Fitting an antibody to a polymer-forming cytoskeletal protein

A surface that mixes acids, lysines and hydrophobic side chains poses a chemical problem: a binder has to cover the greasy parts without burying a charge that has no partner. This site, on a polymer-forming cytoskeletal protein from Candidatus Pelagibacteraceae, spreads that mixture over strands and loops. The structures and changes in binding described here are all predicted, and none has been measured.

The target, possibly a single domain of the protein: MVNKTKSVLVSDVKIKGNITEKESIIIDGEIEGNINAEIVETFENSFVKGNIKSKETVIGGKLKGNIDSDSVHIKKTADVDGAIKQKTLSIEEGSLLTIKTEIKK

The starting antibody Fv: VH: QVQLQQSGAELSKPGASVKMSCKASGYGLKYAYMHWIKQRPGQGLEWIGYIYLYDGDTEYNQNFKDKATLTADKSSSTAYMELSSLTSEDSAVYYCAREHAFAFYWGQGTTLTVSS VL: DIQLTQSPSSLAVSAGDNVTMSCKSSQSLYSSKYRINILAWYQQKPGQSPKLLIYWASRRESGVPDRFTGSGSGTDFTLTISRVQVEDLAIYYCHQLYDGSTFGGGTKLEIK

Computed backbone of the complex, before any changes:
């Protein structure tokens, strides 16, 4: 429901700059900059150029940059190029990955 | 990715109460809205209400305000619905649904039969 | 309250046909905040729970065949099924989450 969701939806625009949310964000557009939220999810048409810092990250689109999260899930539609620092990592078959991983403490 | 597992079928008598459950698994559940929907045999879909898993906030369809009580266990990502003062009109399939990106992802349903 | 009116209430077609069904809302479902229409389509096959087909009026859910197409904006929305197959026998519901939660009355699709 529109007025009670805490997710921020970024659609159909290019954003240059950093995005900070307290809770969650869903990204369907193009972002050039860093993203900080508790939960970050990107949809398959998204393109993020920059770094993601969160507790939970779900990647469904294109990412060029690094992820620092407790939980990372990479969907089959994803195309990730960068370093992933995580406690847990889950990858669906079919994703395109040029990645280096490191377990965070 | 989000999966909802509902509790099993219920057979109840008029005047009794029943409590059913919906356990969510998957991603992004901390800030999930869990909805309940009624469907009587051969009928359409009727929204009952939601519970916000984060803080337990609820909203009800006016028609169910004195019929249904929604609760949740945040630590297990489980929503509950209690139906009170059962009548034959309460015989239906009850669905839970997780709201994500302004759409519903549905559980398998719980069939309730109220018979005298 | 937002009311959704679906038409037709039922239709029967032959396999391979194209079908179109309508969902009309009593008020606009377009969110300027999110730049989307807050309308979804569900398929409910006999004996099954509803399954998400289309969200944001026109975005196809993962795993849904491309012969399912959602279109429209504001108050007028359409679900189109091209080259209907026997397994498309179902009731189709539109659904809004713009303000509260409202379902249309459904359109029943039968295959002759």
């Amino acid at each position: 429901m529109v007025n009670k969701t805490k997710s921020v939806l970024v659609s159909d625009v290019k954003i240059k700059g950093n995005i900070t949310e307290k809770e969650s964000i869903i990204i369907d557009g193009e972002i050039e900059g860093n993203i900080n939220a508790e939960i970050v999810e990107t949809f398959e048409n998204s393109f993020v150029k920059g770094n993601i810092k969160s507790k939970e990250t779900v990647i469904g689109g294109k990412l060029k940059g690094n992820i620092d999260s407790d939980s990372v899930h990479i969907k089959k539609t994803a195309d990730v190029d960068g370093a992933i620092k995580q406690k847990t990592l889950s990858i669906e078959e079919g994703s395109l990955l040029t990645i280096k991983t490191e377990i965070k403490k | 990715q989000v999966q909802l597992q509902q509790s099993g079928a219920e057979l109840s008598k008029p005047g009794a109460s029943v409590k059913m459950s919906c356990k969510a698994s998957g991603y992004g559940l901390k800030y999930a809205y869990m909805h309940w929907i009624k469907q009587r045999p051969g009928q359409g879909l009727e929204w009952i209400g939601y519970i916000y898993l984060y803080d337990g906030d609820t909203e009800y369809n006016q028609n169910f305000k004195d019929k249904a009580t929604l609760t949740a266990d945040k630590s297990s990502s489980t929503a509950y619905m209690e139906l009170s003062s059962l009548t034959s009109e309460d015989s239906a399939v009850y669905y839970c649904a997780r709201e994500h990106a302004f759409a519903f992802y549905w559980g398998q349903g719980t069939t309730l039969t109220v018979s005298s | 309250d937002i009311q959704l009116t679906q038409s037709p209430s039922s239709l029967a077609v032959s396999a391979g046909d194209n079908v179109t069904m309508s969902c009309k809302s009593s008020q606009s479902l377009y969110s300027s905040k999110y730049r989307i229409n807050i309308l979804a389509w569900y398929q409910q096959k006999p004996g099954q729970s509803p399954k998400l087909l289309i969200y944001w009026a026109s975005r196809r859910e993962s795993g849904v065949p491309d012969r399912f197409t959602g279109s429209g904006s504001g108050t007028d929305f359409t679900l189109t099924i091209s080259r209907v197959q026997v397994e498309d026998l179902a009731i189709y519901y539109c659904h809004q989450l713009y303000d509260g939660s409202t379902f249309g009355g459904g359109t029943k699709l039968e295959i002759k």

Numbering runs sequentially along each chain. Antibody residues are marked heavy or light, and unmarked residues belong to the target.

The first mutant combines heavy Y50E with light W56L/L97P. Heavy Y50 rests against the target's M1 and K4, light W56 covers L9, D28 and F43, and light L97 touches M1 while hydrogen bonding to V2, backbone to backbone. It comes out far behind the start in the prediction. No reliable bound arrangement emerges, so contacts cannot explain the loss, though it removes aromatic surface and proline may distort the light CDR3 loop.

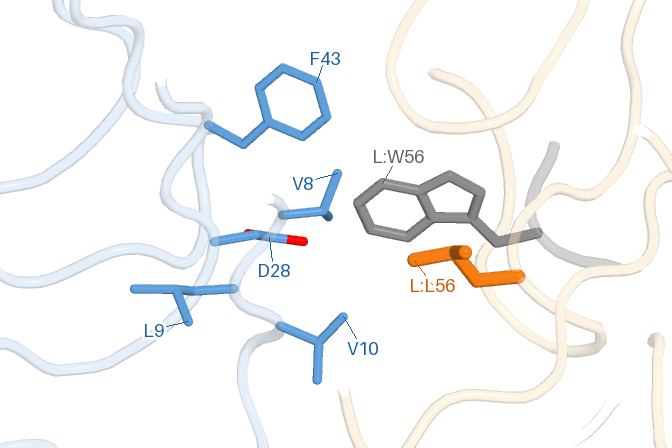
Light W56L near target V8, L9, V10, D28 and F43, with the old side chain gray, the new one orange and the target's residues blue. Dashes in these pictures mark polar contacts in a single prediction; a bond that most other predictions lack is treated as absent in the text.

Heavy Y52R replaces a CDR2 tyrosine that leans on K6. This mutant comes out ahead in the prediction and becomes the best design so far. The arginine forms a salt bridge with E23, which probably outweighs the loss of a hydrogen bond from heavy Y33 to the K4 backbone.

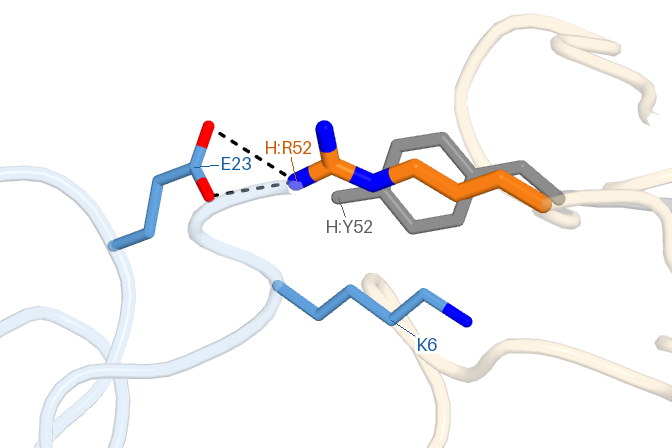
Heavy Y52R beside target K6 and E23.

Light Y34N changes a CDR1 ring that lies against V2. The prediction puts it level with the best design so far, and it is not kept. The asparagine settles on S7 and V8 and hydrogen bonds to the V8 backbone, while light K33 reaches the K6 backbone. Heavy K30 loses its salt bridge with E38, however, so gains and losses may cancel.

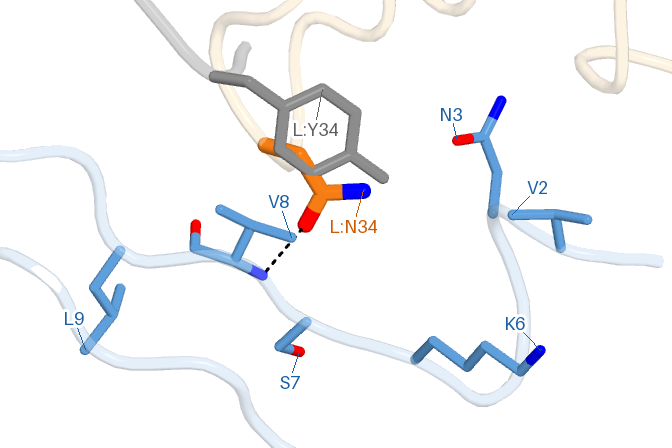
Light Y34N with target V2, N3 and K6 through L9.

Next comes heavy Y27Q/E99Y with light Y98I. Heavy Y27 lies across V58 and H73, heavy E99 hydrogen bonds to the M1 backbone, and light Y98 grazes V2. In the prediction, the mutant falls far behind. The glutamine still meets V58 and H73, but the new tyrosine only brushes N3 and the isoleucine finds no lasting partner. Trading a bonded acid for a bulky ring is one plausible cost among the swaps.

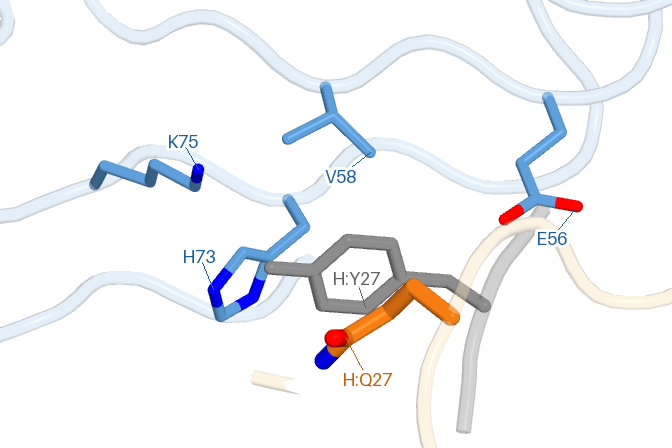
Heavy Y27Q near target E56, V58, H73 and K75.

Heavy Y31N is paired with light W56R/R59K. Heavy Y31 contacts E23, E38 and I39 and hydrogen bonds to E38, light W56 sits on D28 and F43, and light R59 forms a salt bridge with D28. The result is far behind in the prediction, with no trustworthy model of the complex. Lost aromatic packing is a reasonable guess, but there are no contacts to confirm it.

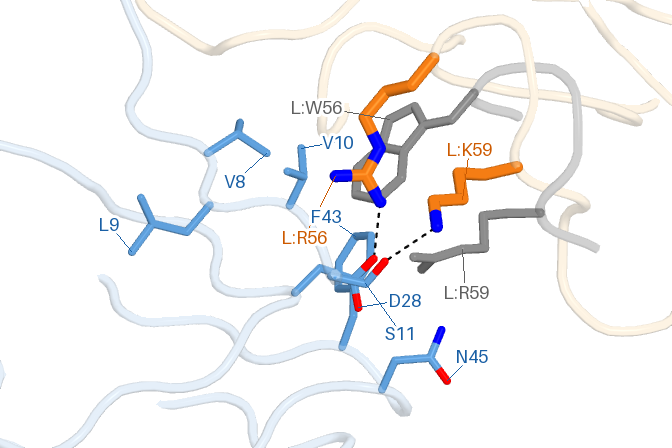
Light W56R/R59K among target V8 through S11, D28, F43 and N45.

Heavy G28F/R52Y/F102Y alters a glycine whose backbone hydrogen bonds to E56, the arginine paired with E23, and a CDR3 phenylalanine resting on M1 and V2. It comes out far behind in the prediction, and its placement is too uncertain to interpret. Glycine permits backbone shapes that other residues resist, and an added hydroxyl can be costly to bury, so either might contribute.

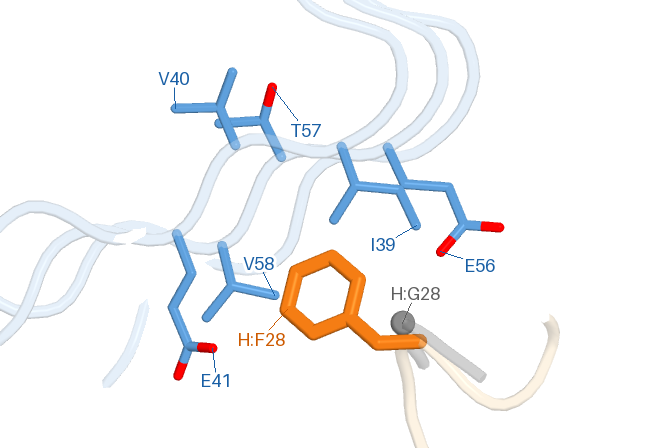
Heavy G28F with target I39 through E41 and E56 through V58.

Heavy Y54K puts a positive charge at a CDR2 position that has no steady hold on the target. The predicted outcome is level, so the best design so far still carries only heavy Y52R. The lysine just grazes E23, apparently too loosely for the opposite charges to matter.

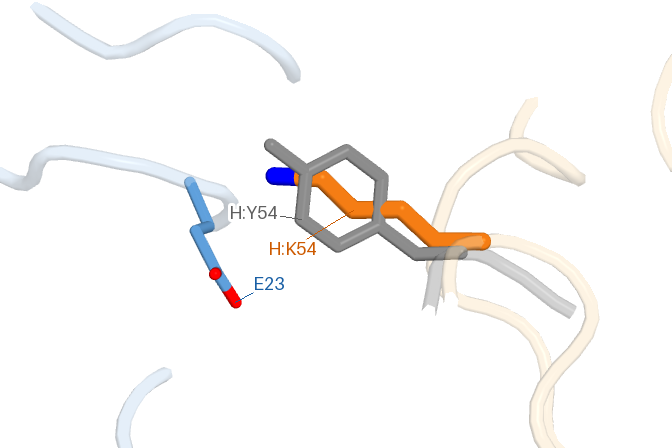
Heavy Y54K near target E23.

Another mutant joins heavy G28F/Y33E to light R35K. Beforehand, the heavy G28 backbone bonds to E56, heavy Y33 skims K4, and light R35 lies on V13. The combination ends up behind in the prediction. The phenylalanine spreads over I39, E41, E56 and V58, but the backbone bond is gone, as is the bridge from heavy R52 to E23. The glutamate only brushes M1 and K4, and the lysine holds nothing steadily. Added packing seems not to repay the lost polar interactions.

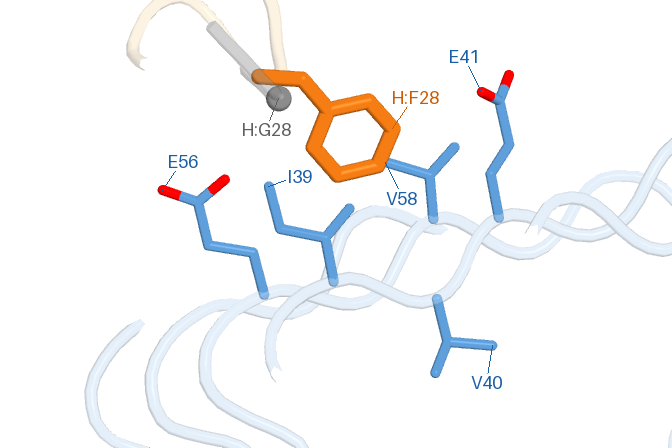
Heavy G28F beside target I39, V40, E41, E56 and V58.

Heavy K30T/Y54K is tried with light Y34N. Heavy K30 forms a salt bridge with E38, heavy Y54 has no regular partner, and light Y34 touches V2. The mutant comes out ahead in the prediction, and all three swaps are carried forward. Heavy T30 hydrogen bonds to E56, and heavy K54 takes over E38 despite the like charge of nearby K55. Light N34 and light K33 bond to the backbone at V8 and K6, respectively, and light R35 pairs with D12, although some packing on V13, D28 and F43 is lost.

Two of these swaps are level when made alone. Perhaps removing heavy K30 frees E38 for the new lysine, but the threonine is never tested separately and could help in its own right.

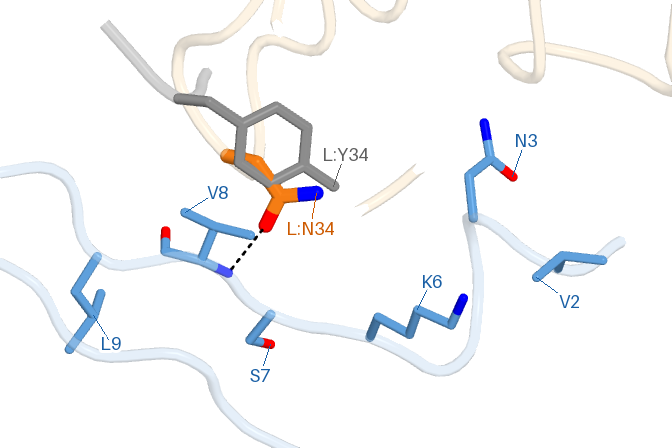
Light Y34N alongside target V2, N3, K6, S7, V8 and L9.

Heavy Y27R/E59L and light G100M replace the ring on V58 and H73, along with two residues in faint contact with M1. The prediction places this mutant behind. The arginine hydrogen bonds to H73 but leaves V58, the leucine and methionine merely skim V2, and light N34 slips off S7. The new hydrophobic side chains probably bury too little to make up for uncovering the valine.

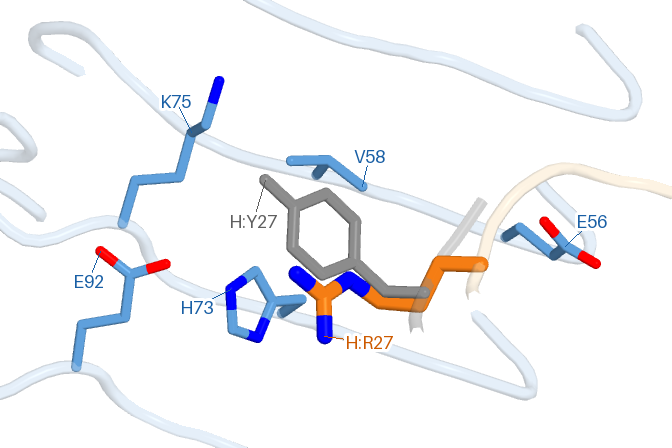
Heavy Y27R with target E56, V58, H73, K75 and E92.

Heavy K54I removes the lysine that pairs with E38 and sits close to K55. It finishes level in the prediction, and the lysine stays. The isoleucine makes no lasting contact, which suggests that the salt bridge is worth little overall, perhaps because repulsion from K55 offsets it.

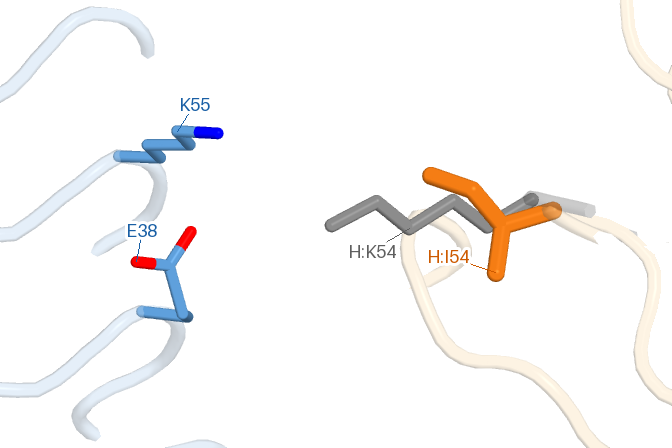
Heavy K54I near target E38 and K55.

Heavy L29I/Y33E comes with light E61D. Heavy L29 grazes E56, heavy Y33 now rests on V2 and K6, and light E61 has no steady contact. This mutant moves ahead in the prediction and becomes the best design so far. Heavy E33 forms a salt bridge with K6 and light N34 gains a bond to the K6 backbone, while heavy Y31 comes off E38. The other two swaps add no contacts of their own.

The new charge pair is the most visible explanation, though no mutant isolates it. Heavy Y33E also appears in an earlier mutant that falls behind, where it makes no such bridge, so its value may depend on its surroundings.

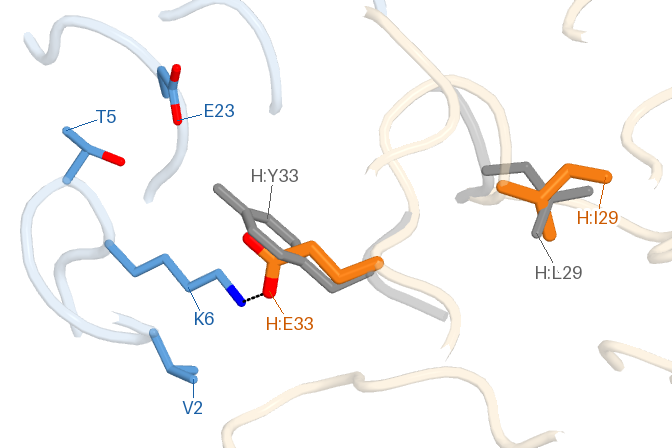
Heavy L29I/Y33E with target V2, T5, K6 and E23.

Heavy R52Y restores the starting tyrosine, replacing an arginine that by now has no stable partner. Predicted binding is about unchanged, and the arginine is retained. The tyrosine hydrogen bonds to E23, but heavy E33 loses its bridge to K6 and heavy F102 leaves V8, plausibly an even trade. An early advantage can fade as neighboring residues change.

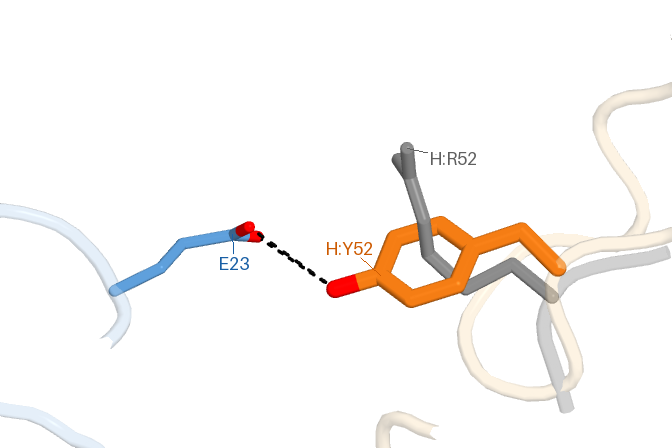
Heavy R52Y beside target E23.

Heavy K54R/F102Q is combined with light R35Y. Heavy K54 pairs with E38, heavy F102 nestles against N3, K6 and V8, and light R35 pairs with D12. The mutant lands far behind in the prediction. Both salt bridges disappear, the glutamine hardly reaches K6 and V8, and light K33 loses its bond to the K6 backbone. Since heavy K54I gives up the E38 bridge with little effect, the other two swaps are the likelier causes.

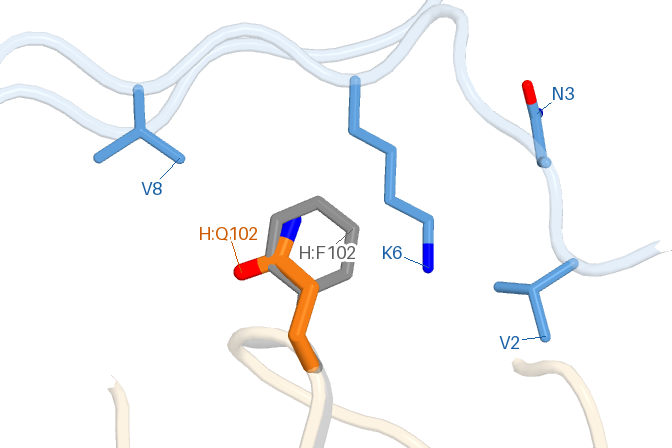
Heavy F102Q among target V2, N3, K6 and V8.

Heavy Y27N/F102L with light Y55F changes three aromatic residues. Heavy Y27 covers V58 and H73, heavy F102 meets N3, K6 and V8, and light Y55, in the framework, lies on F43. In the prediction it comes out far behind. Light F55 keeps its place on F43, but the asparagine makes only glancing contact and the leucine nothing steady. Heavy Y31 gains a hydrogen bond to E38 as heavy K54 loses its bridge there. The smaller heavy side chains probably cannot fill the space the rings leave.

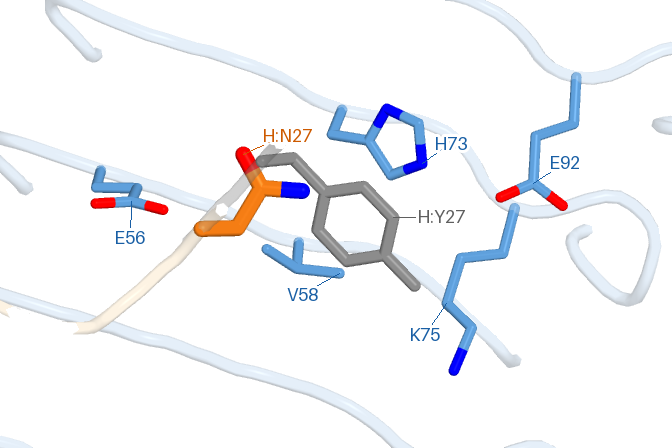
Heavy Y27N near target E56, V58, H73, K75 and E92.

The best design overall carries heavy L29I/K30T/Y33E/Y52R/Y54K and light Y34N/E61D. It comes out far ahead of the start in the prediction, with a confidently modelled interface.

Its sequence: VH: QVQLQQSGAELSKPGASVKMSCKASGYGITYAEMHWIKQRPGQGLEWIGYIRLKDGDTEYNQNFKDKATLTADKSSSTAYMELSSLTSEDSAVYYCAREHAFAFYWGQGTTLTVSS VL: DIQLTQSPSSLAVSAGDNVTMSCKSSQSLYSSKNRINILAWYQQKPGQSPKLLIYWASRRDSGVPDRFTGSGSGTDFTLTISRVQVEDLAIYYCHQLYDGSTFGGGTKLEIK

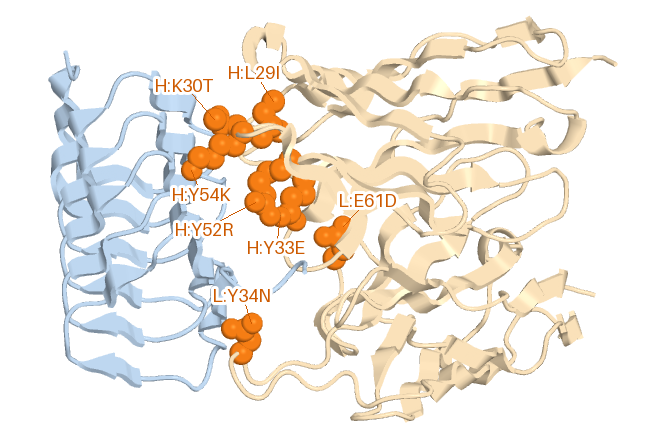
The whole final complex, with the target pale blue, the binder pale orange and the side chains that differ from the start as orange spheres.

Against this target, the predictions favor aromatic rings on the hydrophobic patches: heavy Y27 on V58 and H73, heavy Y31 on I39 and K55, heavy F102 on N3, K6 and V8, and light Y55 and light W56 on F43. Around them, they favor complementary charges, with acids at heavy 33 and 99 for K6, arginine at light 35 for D12, and arginine at light 59 for D28 and E44. Hydrogen bonds complete the modelled fit, from light K33 and light N34 to the target's N-terminal backbone, heavy H100 to E41, and the heavy G28 backbone to E56. Heavy 52 and 54 are more forgiving in the later designs.

The predictions argue against replacing the rings at heavy 27, heavy 102 and light 56, or putting a bulky ring at heavy 28. Every mutant that does so comes out behind, although each carries other swaps too. The favored designs keep those residues and adjust the polar side chains around them in combination.